Sequence Determinants of a Designed Minibinder against a Gammaproteobacterial DUF1820 Family Protein

The target is a DUF1820 family protein from Gammaproteobacteria.

Target sequence: MVKQKIYKIKFFQVGEVYEIYAKNIYQSDFYAFLEIDGYIFDTKNNLVVDTSEEKLKAEFLNVQKTLLPINSIVRIDVVNEIGKSKISKADSKNLAQFPINIVPDKTK

Starting minibinder, the first template: SLFLLYAFTQFLSLIISGKKNKEEYFKEFEKVIKEYSKNPKYVEIAKKIVKAKSYKELLKLTKEFPEEFFKEN

The predicted pose of the binder on its target:
């Protein structure tokens, strides 16, 4: 089996931290963006439904690629195997580094 | 300023994603622009970005934001 490069991308978006796995990263024509595609989700040995990964699968289901702002990226790792993708609330200390959060008002 | 660049790229990312609440994204970004500049051209460029109909038009408009604006503020 040909070994595929796998990228683990950790980034902030709208007060949340994303950890996703993808095959491809390349420079965008948009200044200060990367382009990401080839999303990978772990379906192996899922004895317990992980709601975080299921939400991410749904979010990316019809996404051909993502244009991700470079300054939202915490780190990118080249990994030997995929893990579980997850989404979580950002730490308050990390939020202080990004004091503006552009989020539309939601009706309560 | 990395903060201003972050705000711009978050705004642009949300517009690119095709969300329907583009005016709300604009209003939040407008507040940020006004904290860093009195020049009305940056707000006007942001308005055009909200109304852009194509990827090519968005790309052209984002290039009208000079890199020096983000570095100097």
């Amino acid at each position: 089996m040909v070994k595929q490069k796998i990228y683990k991308i950790k980034f902030f978006q709208v007060g949340e931290v994303y950890e996703i796995y993808a095959k491809n990263i390349y420079q965008s024509d948009f200044y200060a963006f990367l382009e990401i595609d080839g999303y990978i989700f772990d379906t192996k040995n899922n004895l317990v439904v992980d709601t975080s990964e299921e939400k991410l699968k749904a979010e990316f289901l019809n996404v051909q690629k993502t244009l991700l702002p470079i300054n939202s990226i915490v780190r990118i790792d080249v990994v030997n195997e995929i893990g579980k993708s997850k989404i979580s609330k950002a730490d308050s200390k990390n939020l202080a580094q990004f004091p503006i959060n552009i989020v539309p008002d939601k009706t309560k | 300023s990395l903060f201003l660049l972050y705000a711009f790229t978050q705004f642009l990312s949300l517009i690119i994603s095709g969300k329907k609440n583009k005016e709300e994204y604009f209003k939040e970004f407008e507040k940020v622009i006004k904290e860093y500049s009195k020049n009305p051209k940056y707000v006007e460029i942001a308005k055009k970005i909200v109304k852009a109909k194509s990827y090519k038009e968005l790309l052209k408009l984002t290039k009208e934001f000079p890199e020096e604006f983000f570095k100097e503020n």

All structures here are computer models, and every effect on binding is a prediction drawn from them, not a measurement.

1. The first candidate carries F11P/L58Y, with Phe11 in binder helix 1 and Leu58 in helix 4. The modelled interface deteriorates, and the template is retained. Neither version has a binding pose that can be trusted, so no contact can be assigned to either position. Proline fits poorly within a helix, which may contribute, but the effects of the two mutations cannot be separated.

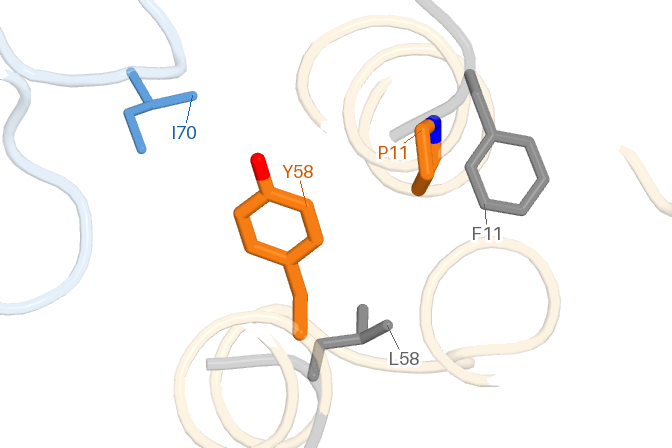
Close-up of L58Y/F11P near the target's Ile70, with the old side chains gray, the new ones orange, the target residue blue, and the old binder laid onto the new pose. Only one of the repeated predictions is pictured each time, with dashes for its possible hydrogen bonds; the text counts only contacts that most of the models share.

2. T9L/T62L replaces two small polar residues, Thr9 in helix 1 and Thr62 in helix 4, with larger nonpolar leucines. Predicted binding is weaker, so the template stays unchanged. The placement of the binder remains unreliable before and after, and the contacts offer no explanation. At most, the result suggests that added greasy bulk at these two positions together is no remedy.

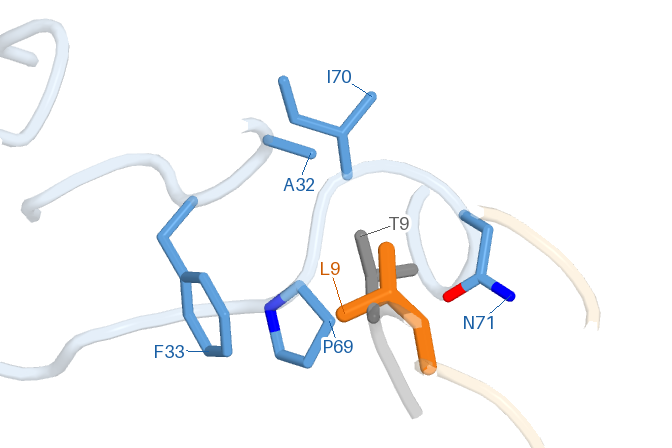
Close-up of T9L with the target's Ala32, Phe33, Pro69, Ile70 and Asn71.

3. In F11W/S13L, both mutations lie in helix 1: Phe11 becomes the larger aromatic tryptophan, and the small polar Ser13 becomes leucine. The pair is expected to hurt binding and is not carried forward. Again there is no dependable pose from which to read contacts. Both changes add bulk, which may be unwelcome here, but the model cannot show where.

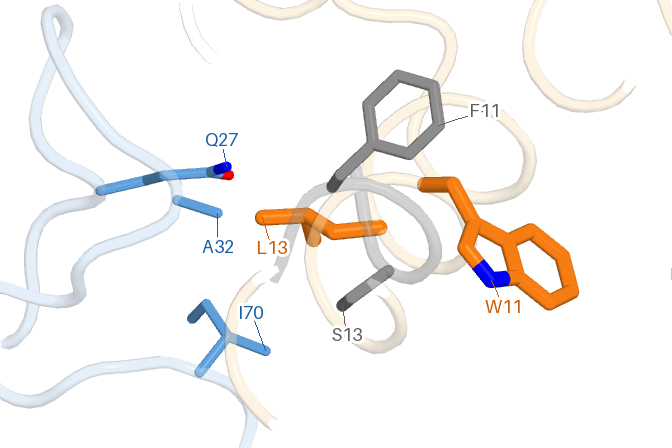
Close-up of S13L/F11W with the target's Gln27, Ala32 and Ile70, the old binder laid onto the new pose.

4. I16F/Y55Q exchanges Ile16 of helix 1 for an aromatic residue and removes the aromatic ring of Tyr55 in helix 4. The modelled interaction is essentially unchanged, and the template is kept. Without a trustworthy pose on either side of the comparison, this near-tie does not show that the positions are unimportant; one mutation could even be masking the other.

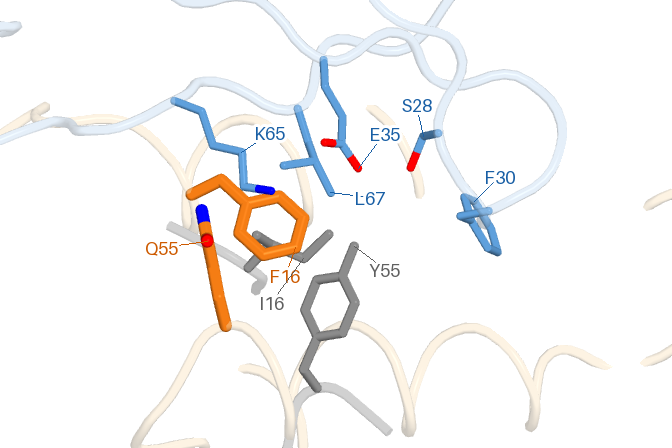
Close-up of I16F/Y55Q with the target's Ser28, Phe30, Glu35, Lys65 and Leu67.

5. T62Q/E67Q places glutamine at position 62 in helix 4 and at position 67 in a loop. The modelled interface improves greatly, and this candidate becomes the template. The binder now has a well-defined predicted pose. Gln62 lies against the target's Phe30 and Tyr31, and its side chain hydrogen-bonds to the backbone of Tyr31, whereas Gln67 has no stable contact with the target. Glutamine's length and polarity plausibly suit this site, although the two mutations are not tested apart.

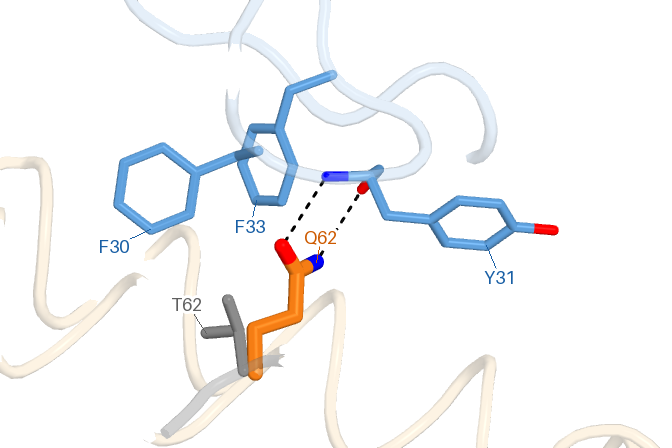
Close-up of T62Q with the target's Phe30, Tyr31 and Phe33.

6. F11Y/K19R/Q62V alters helix 1, a loop and helix 4 at once. Predicted binding is much weaker, and the template stands. In the template, Phe11 rests against the target's Ile102, Lys19 has only marginal contacts with Gln13, Tyr18 and Glu59, and Gln62 engages Phe30 and Tyr31. The candidate loses its reliable pose, so its own contacts cannot be read. Valine's side chain cannot form the hydrogen bond made by Gln62, a likely but unisolated part of the loss.

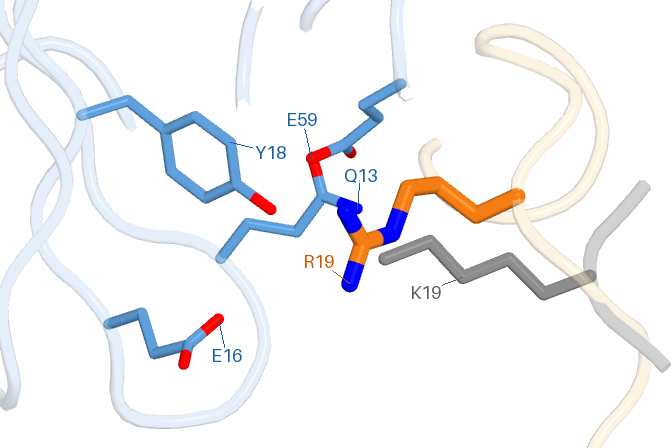
Close-up of K19R with the target's Gln13, Glu16, Tyr18 and Glu59, the candidate laid onto the template's pose.

7. L5F/I16L/Q62H changes two nonpolar residues in helix 1 and Gln62 in helix 4. The modelled interaction gets weaker, so none of the three is adopted. Phe5 still touches the target's Tyr31, and His62 keeps both its neighbours and the hydrogen bond to the Tyr31 backbone while also reaching Phe33. Leu16, however, loses Phe33, and contacts from Phe3, Phe11 and Phe70 elsewhere in the binder disappear. The extra contact at position 62 evidently does not compensate, though the cause remains shared.

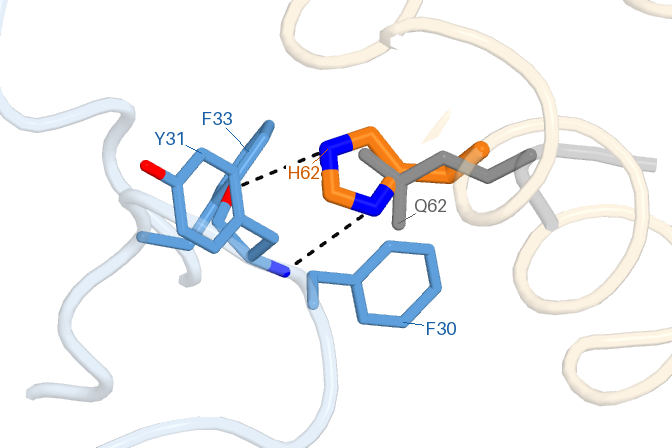
Close-up of Q62H with the target's Phe30, Tyr31 and Phe33.

8. F3M/Q10T/L58M combines two helix 1 mutations with one in helix 4. It is expected to hurt, and the template remains in place. Phe3 contacts the target's Ile100, while Met3 moves to Pro99; Thr10 gains Ile102 in place of Gln10's slight contacts, and Met58 still covers Phe30. Binder Tyr25 also loses Pro104. Losing the aromatic ring at position 3 may matter, but the mutations are not separated.

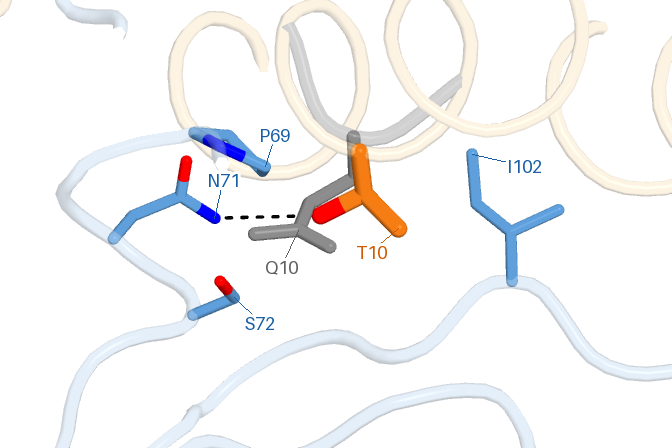
Close-up of Q10T with the target's Pro69, Asn71, Ser72 and Ile102.

9. A7G/I16L trims Ala7 and reshapes Ile16, both in helix 1. The modelled interface deteriorates, and the previous template is used again. Ala7 touches the target's Ile100, but Gly7, which has no side chain beyond hydrogen, has no stable contact. Leu16 keeps Phe30, Phe33 and Leu67. The whole pose shifts, costing contacts from Phe11, Leu14 and Glu24. The lost methyl group is a plausible contributor, not a proven one.

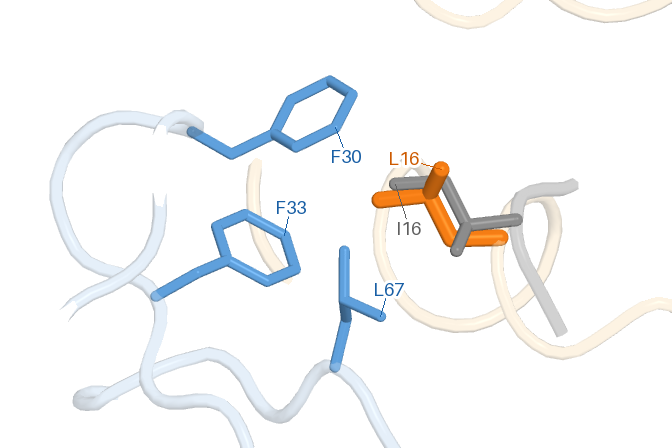
Close-up of I16L with the target's Phe30, Phe33 and Leu67.

10. T9N/F29Y introduces asparagine in helix 1 and a tyrosine hydroxyl in helix 2. Predicted binding is stronger, and the candidate becomes the new template. Thr9 contacts the target's Phe33; Asn9 retains that contact and adds a side-chain hydrogen bond to the Tyr31 backbone. Residue 29 moves from Ile102 to Ile100, while Phe11 loses Ile102. The added polar interaction may explain the gain, but F29Y is tested alongside it.

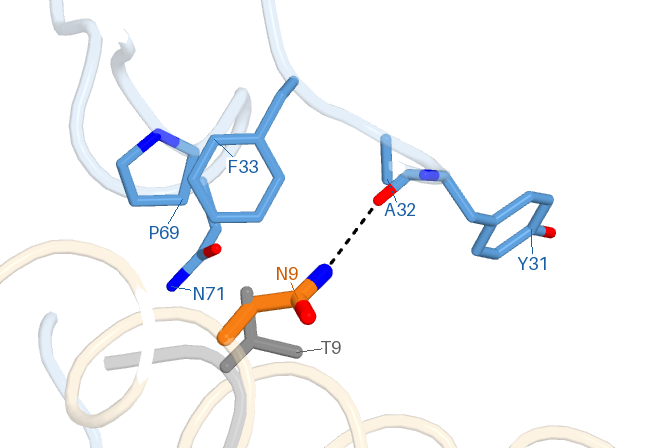
Close-up of T9N with the target's Tyr31, Ala32, Phe33, Pro69 and Asn71.

11. F3D/Y29H puts a negative charge in helix 1 and a histidine in helix 2. The modelled interaction becomes far weaker, and neither mutation is kept. In the template, Phe3 sits against the target's Pro99 and Tyr29 against Ile100, both nonpolar surroundings. The candidate has no reliable pose, so its replacement contacts are unknown. A charged aspartate is poorly matched to a nonpolar neighbour, a reasonable explanation for part of the result.

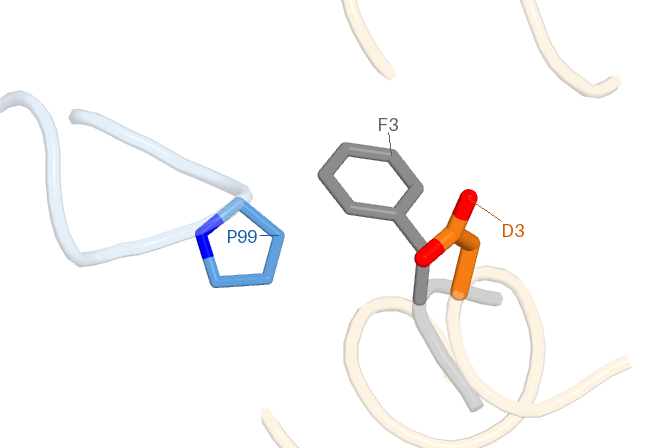
Close-up of F3D with the target's Pro99, the candidate laid onto the template's pose.

12. Y6H/F11L/Q67E modifies two helix 1 residues and restores glutamate in the loop. The modelled interface improves, and all three mutations enter the template. His6 keeps Tyr6's contact with the target's Asn71 and adds Pro99. Phe11 has only a marginal contact with Ile100, and Leu11 has none that lasts; residue 67 is free of the target either way. Elsewhere, Ser13 hydrogen-bonds to the Leu67 backbone and Lys19 to Tyr18. These polar gains may help, but no single mutation earns the credit.

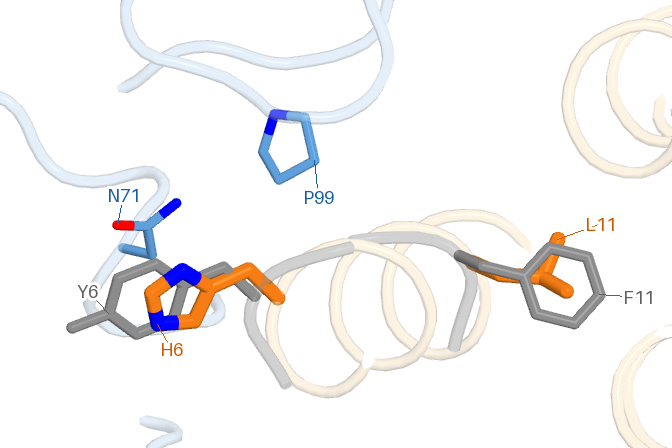
Close-up of Y6H/F11L with the target's Asn71 and Pro99.

13. I16Y/Y29F/F70Y redistributes aromatic residues among helix 1, helix 2 and a loop. The combination is expected to help, and it replaces the template. Ile16 contacts the target's Phe30 and Leu67; Tyr16 contacts Lys65 and Leu67. Phe29 keeps Ile102 but gives up Ile100, and Tyr70 stays against Tyr31. His6 also gains a hydrogen bond to Asn71. Tyrosine's mixed aromatic and polar character may suit the Lys65 and Leu67 pair, although the benefit belongs to the set.

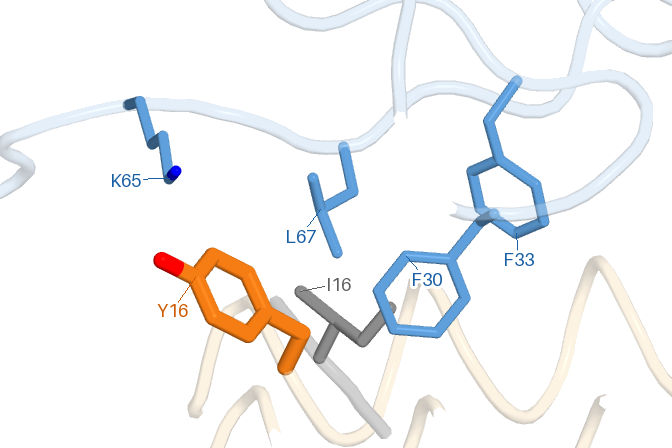
Close-up of I16Y with the target's Phe30, Phe33, Lys65 and Leu67.

14. Y16A/K19R/L59A shortens side chains in helices 1 and 4 and swaps one positive residue for another in a loop. Predicted binding is weaker, leaving the template as it was. Ala16 loses the target's Lys65, and Ala59 loses Asp29 while keeping Phe30. Lys19 forms a hydrogen bond to Tyr18 and a salt bridge with Glu59; Arg19 instead hydrogen-bonds to Gln13. Smaller side chains and the lost salt bridge are plausible joint causes.

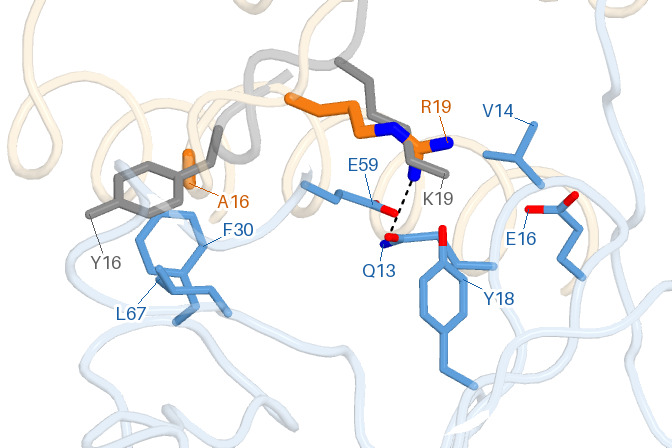
Close-up of K19R/Y16A with the target's Gln13, Val14, Glu16, Tyr18, Phe30, Glu59 and Leu67.

15. A7L/F29Y/Y70F enlarges Ala7 in helix 1, adds a hydroxyl in helix 2 and removes one in the loop. The modelled interaction is about as strong as before, so the template is not replaced. Leu7 still contacts the target's Ile100, and Phe70 still contacts Tyr31, but Tyr29 loses Phe29's contact with Ile102. The preserved nonpolar contacts may account for the small net effect, though opposing effects could also cancel.

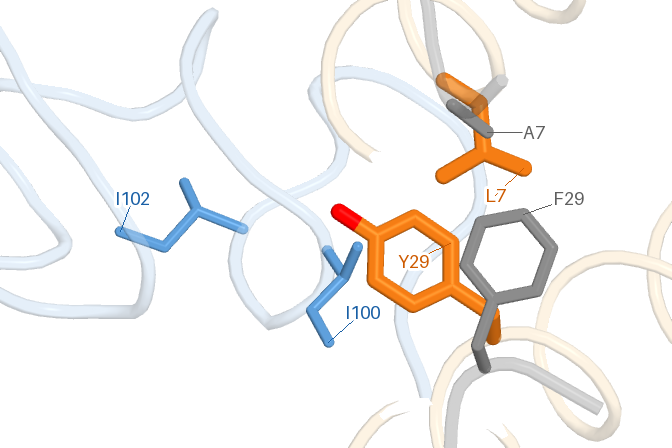
Close-up of A7L/F29Y with the target's Ile100 and Ile102.

16. S13A/F29M removes a hydroxyl from helix 1 and an aromatic ring from helix 2. Predicted binding shows no meaningful change, and the template is retained. Ala13 keeps Ser13's contacts with the target's Phe33 and Pro69 but loses the hydrogen bond to the Leu67 backbone. Met29 exchanges Ile102 for Ile100. That hydrogen bond may therefore contribute little, or its loss may be offset elsewhere.

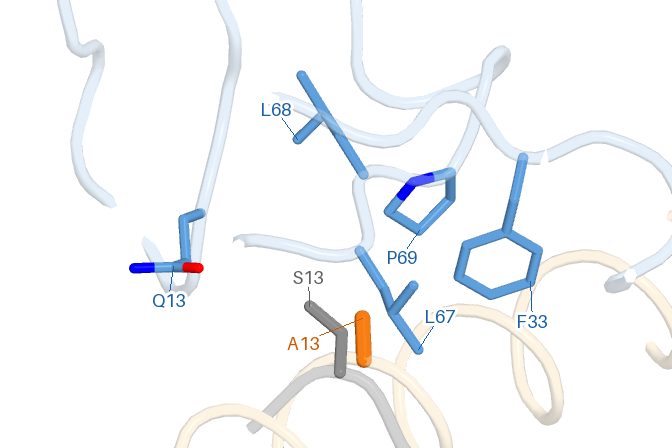
Close-up of S13A with the target's Gln13, Phe33, Leu67, Leu68 and Pro69.

17. E28I/Q62L substitutes nonpolar residues in helices 2 and 4. The modelled interface deteriorates severely, and the template holds. Glu28 touches the target's Val103 and Pro104 but lies near the like-charged Asp105; removing that charge does not rescue the pair. Gln62 contacts Phe30 and Tyr31 and hydrogen-bonds to the Tyr31 backbone, which leucine's side chain cannot do. With the candidate's pose unreliable, this loss is only a probable contributor.

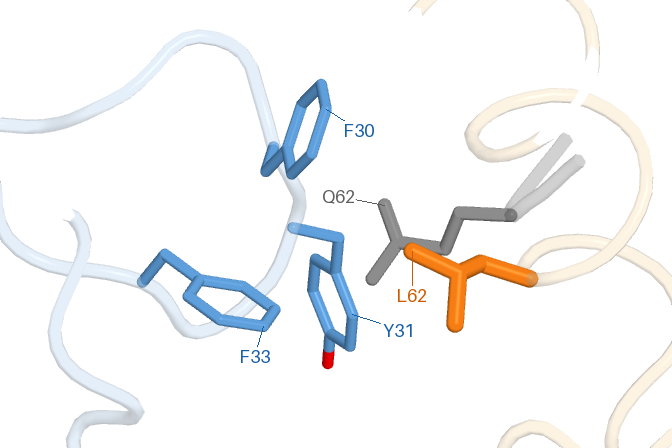
Close-up of Q62L with the target's Phe30, Tyr31 and Phe33.

18. E24L/Q62Y makes helix 2 less charged and places an aromatic residue in helix 4. It is expected to hurt binding badly and is set aside. Tyr62 keeps Gln62's contacts and hydrogen bond to the Tyr31 backbone, and even adds the target's Phe33. Leu24, by contrast, trades Glu24's contact with Pro104 for a faint one with Ile102, while Leu5 loses Tyr31 and His6 loses its hydrogen bond to Asn71. Tyrosine's larger size may disturb the fit, but E24L could be equally responsible.

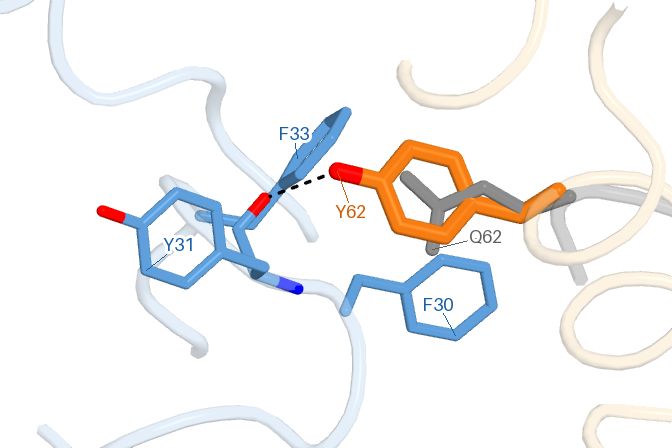
Close-up of Q62Y with the target's Phe30, Tyr31 and Phe33.

19. Y16T/Q62F removes an aromatic ring from helix 1 and adds one to helix 4. Predicted binding is far weaker, so the template is again unchanged. Tyr16's contacts with the target's Lys65 and Leu67, and Gln62's with Phe30 and Tyr31, can no longer be placed reliably. Phenylalanine's side chain also cannot make Gln62's hydrogen bond. Either change could contribute to the loss.

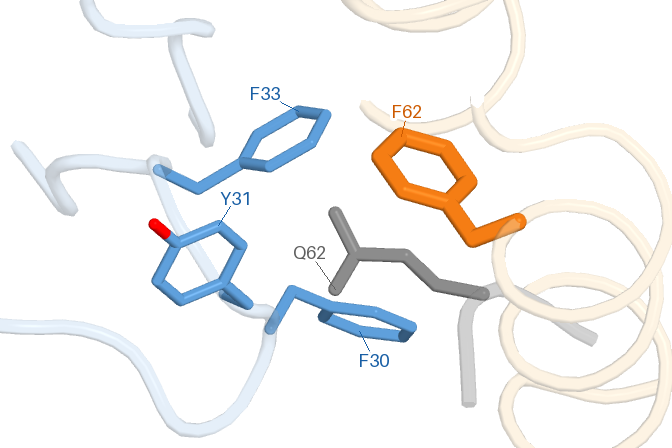
Close-up of Q62F with the target's Phe30, Tyr31 and Phe33.

The best design overall is the candidate from paragraph 13, whose modelled interface is far stronger than that of the starting design.

Final minibinder: SLFLLHAFNQLLSLIYSGKKNKEEYFKEFEKVIKEYSKNPKYVEIAKKIVKAKSYKELLKLQKEFPEEFYKEN

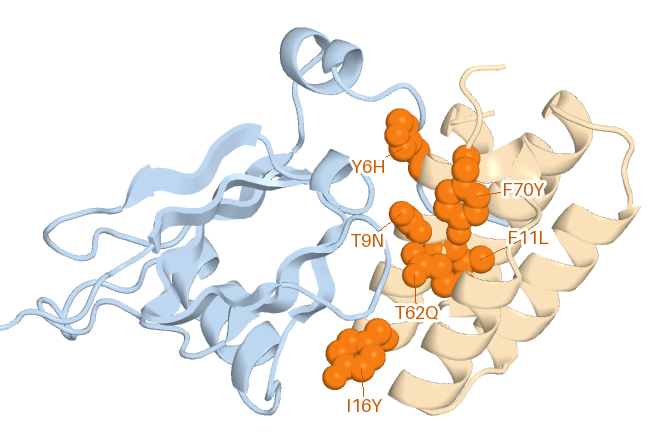
The whole final complex, with the target pale blue, the binder pale orange, and the side chains that differ from the start shown as orange spheres.

What this target wants from a binder, as far as the predictions show, is a largely nonpolar surface with a few well-placed polar groups. Position 62 is the clearest case: they favor glutamine beside the target's Phe30 and Tyr31. Valine, leucine, phenylalanine, histidine and tyrosine all appear in weaker candidates, and the last two keep the hydrogen bond, so that bond alone is not sufficient. Asparagine at position 9 is favored for a similar polar contact, with the caveat that it arrives with F29Y.

At position 16, tyrosine beside Lys65 and Leu67 is the preferred choice; alanine and threonine accompany losses. Position 3 calls for a nonpolar, preferably aromatic residue near Ile100, and aspartate is best avoided. Position 7 appears to accept alanine or leucine, but glycine is a risk. Position 29 tolerates phenylalanine, tyrosine or methionine near Ile100 and Ile102, whereas histidine appears only in a failed pair. Lysine at position 19, facing Tyr18 and Glu59, is a safer choice than arginine, and leucine is the safer choice at positions 58 and 59, against Phe30. Glu24 and Glu28 are best left in place, despite the latter's proximity to Asp105. Because every candidate combines mutations, these preferences remain provisional until each is tested alone.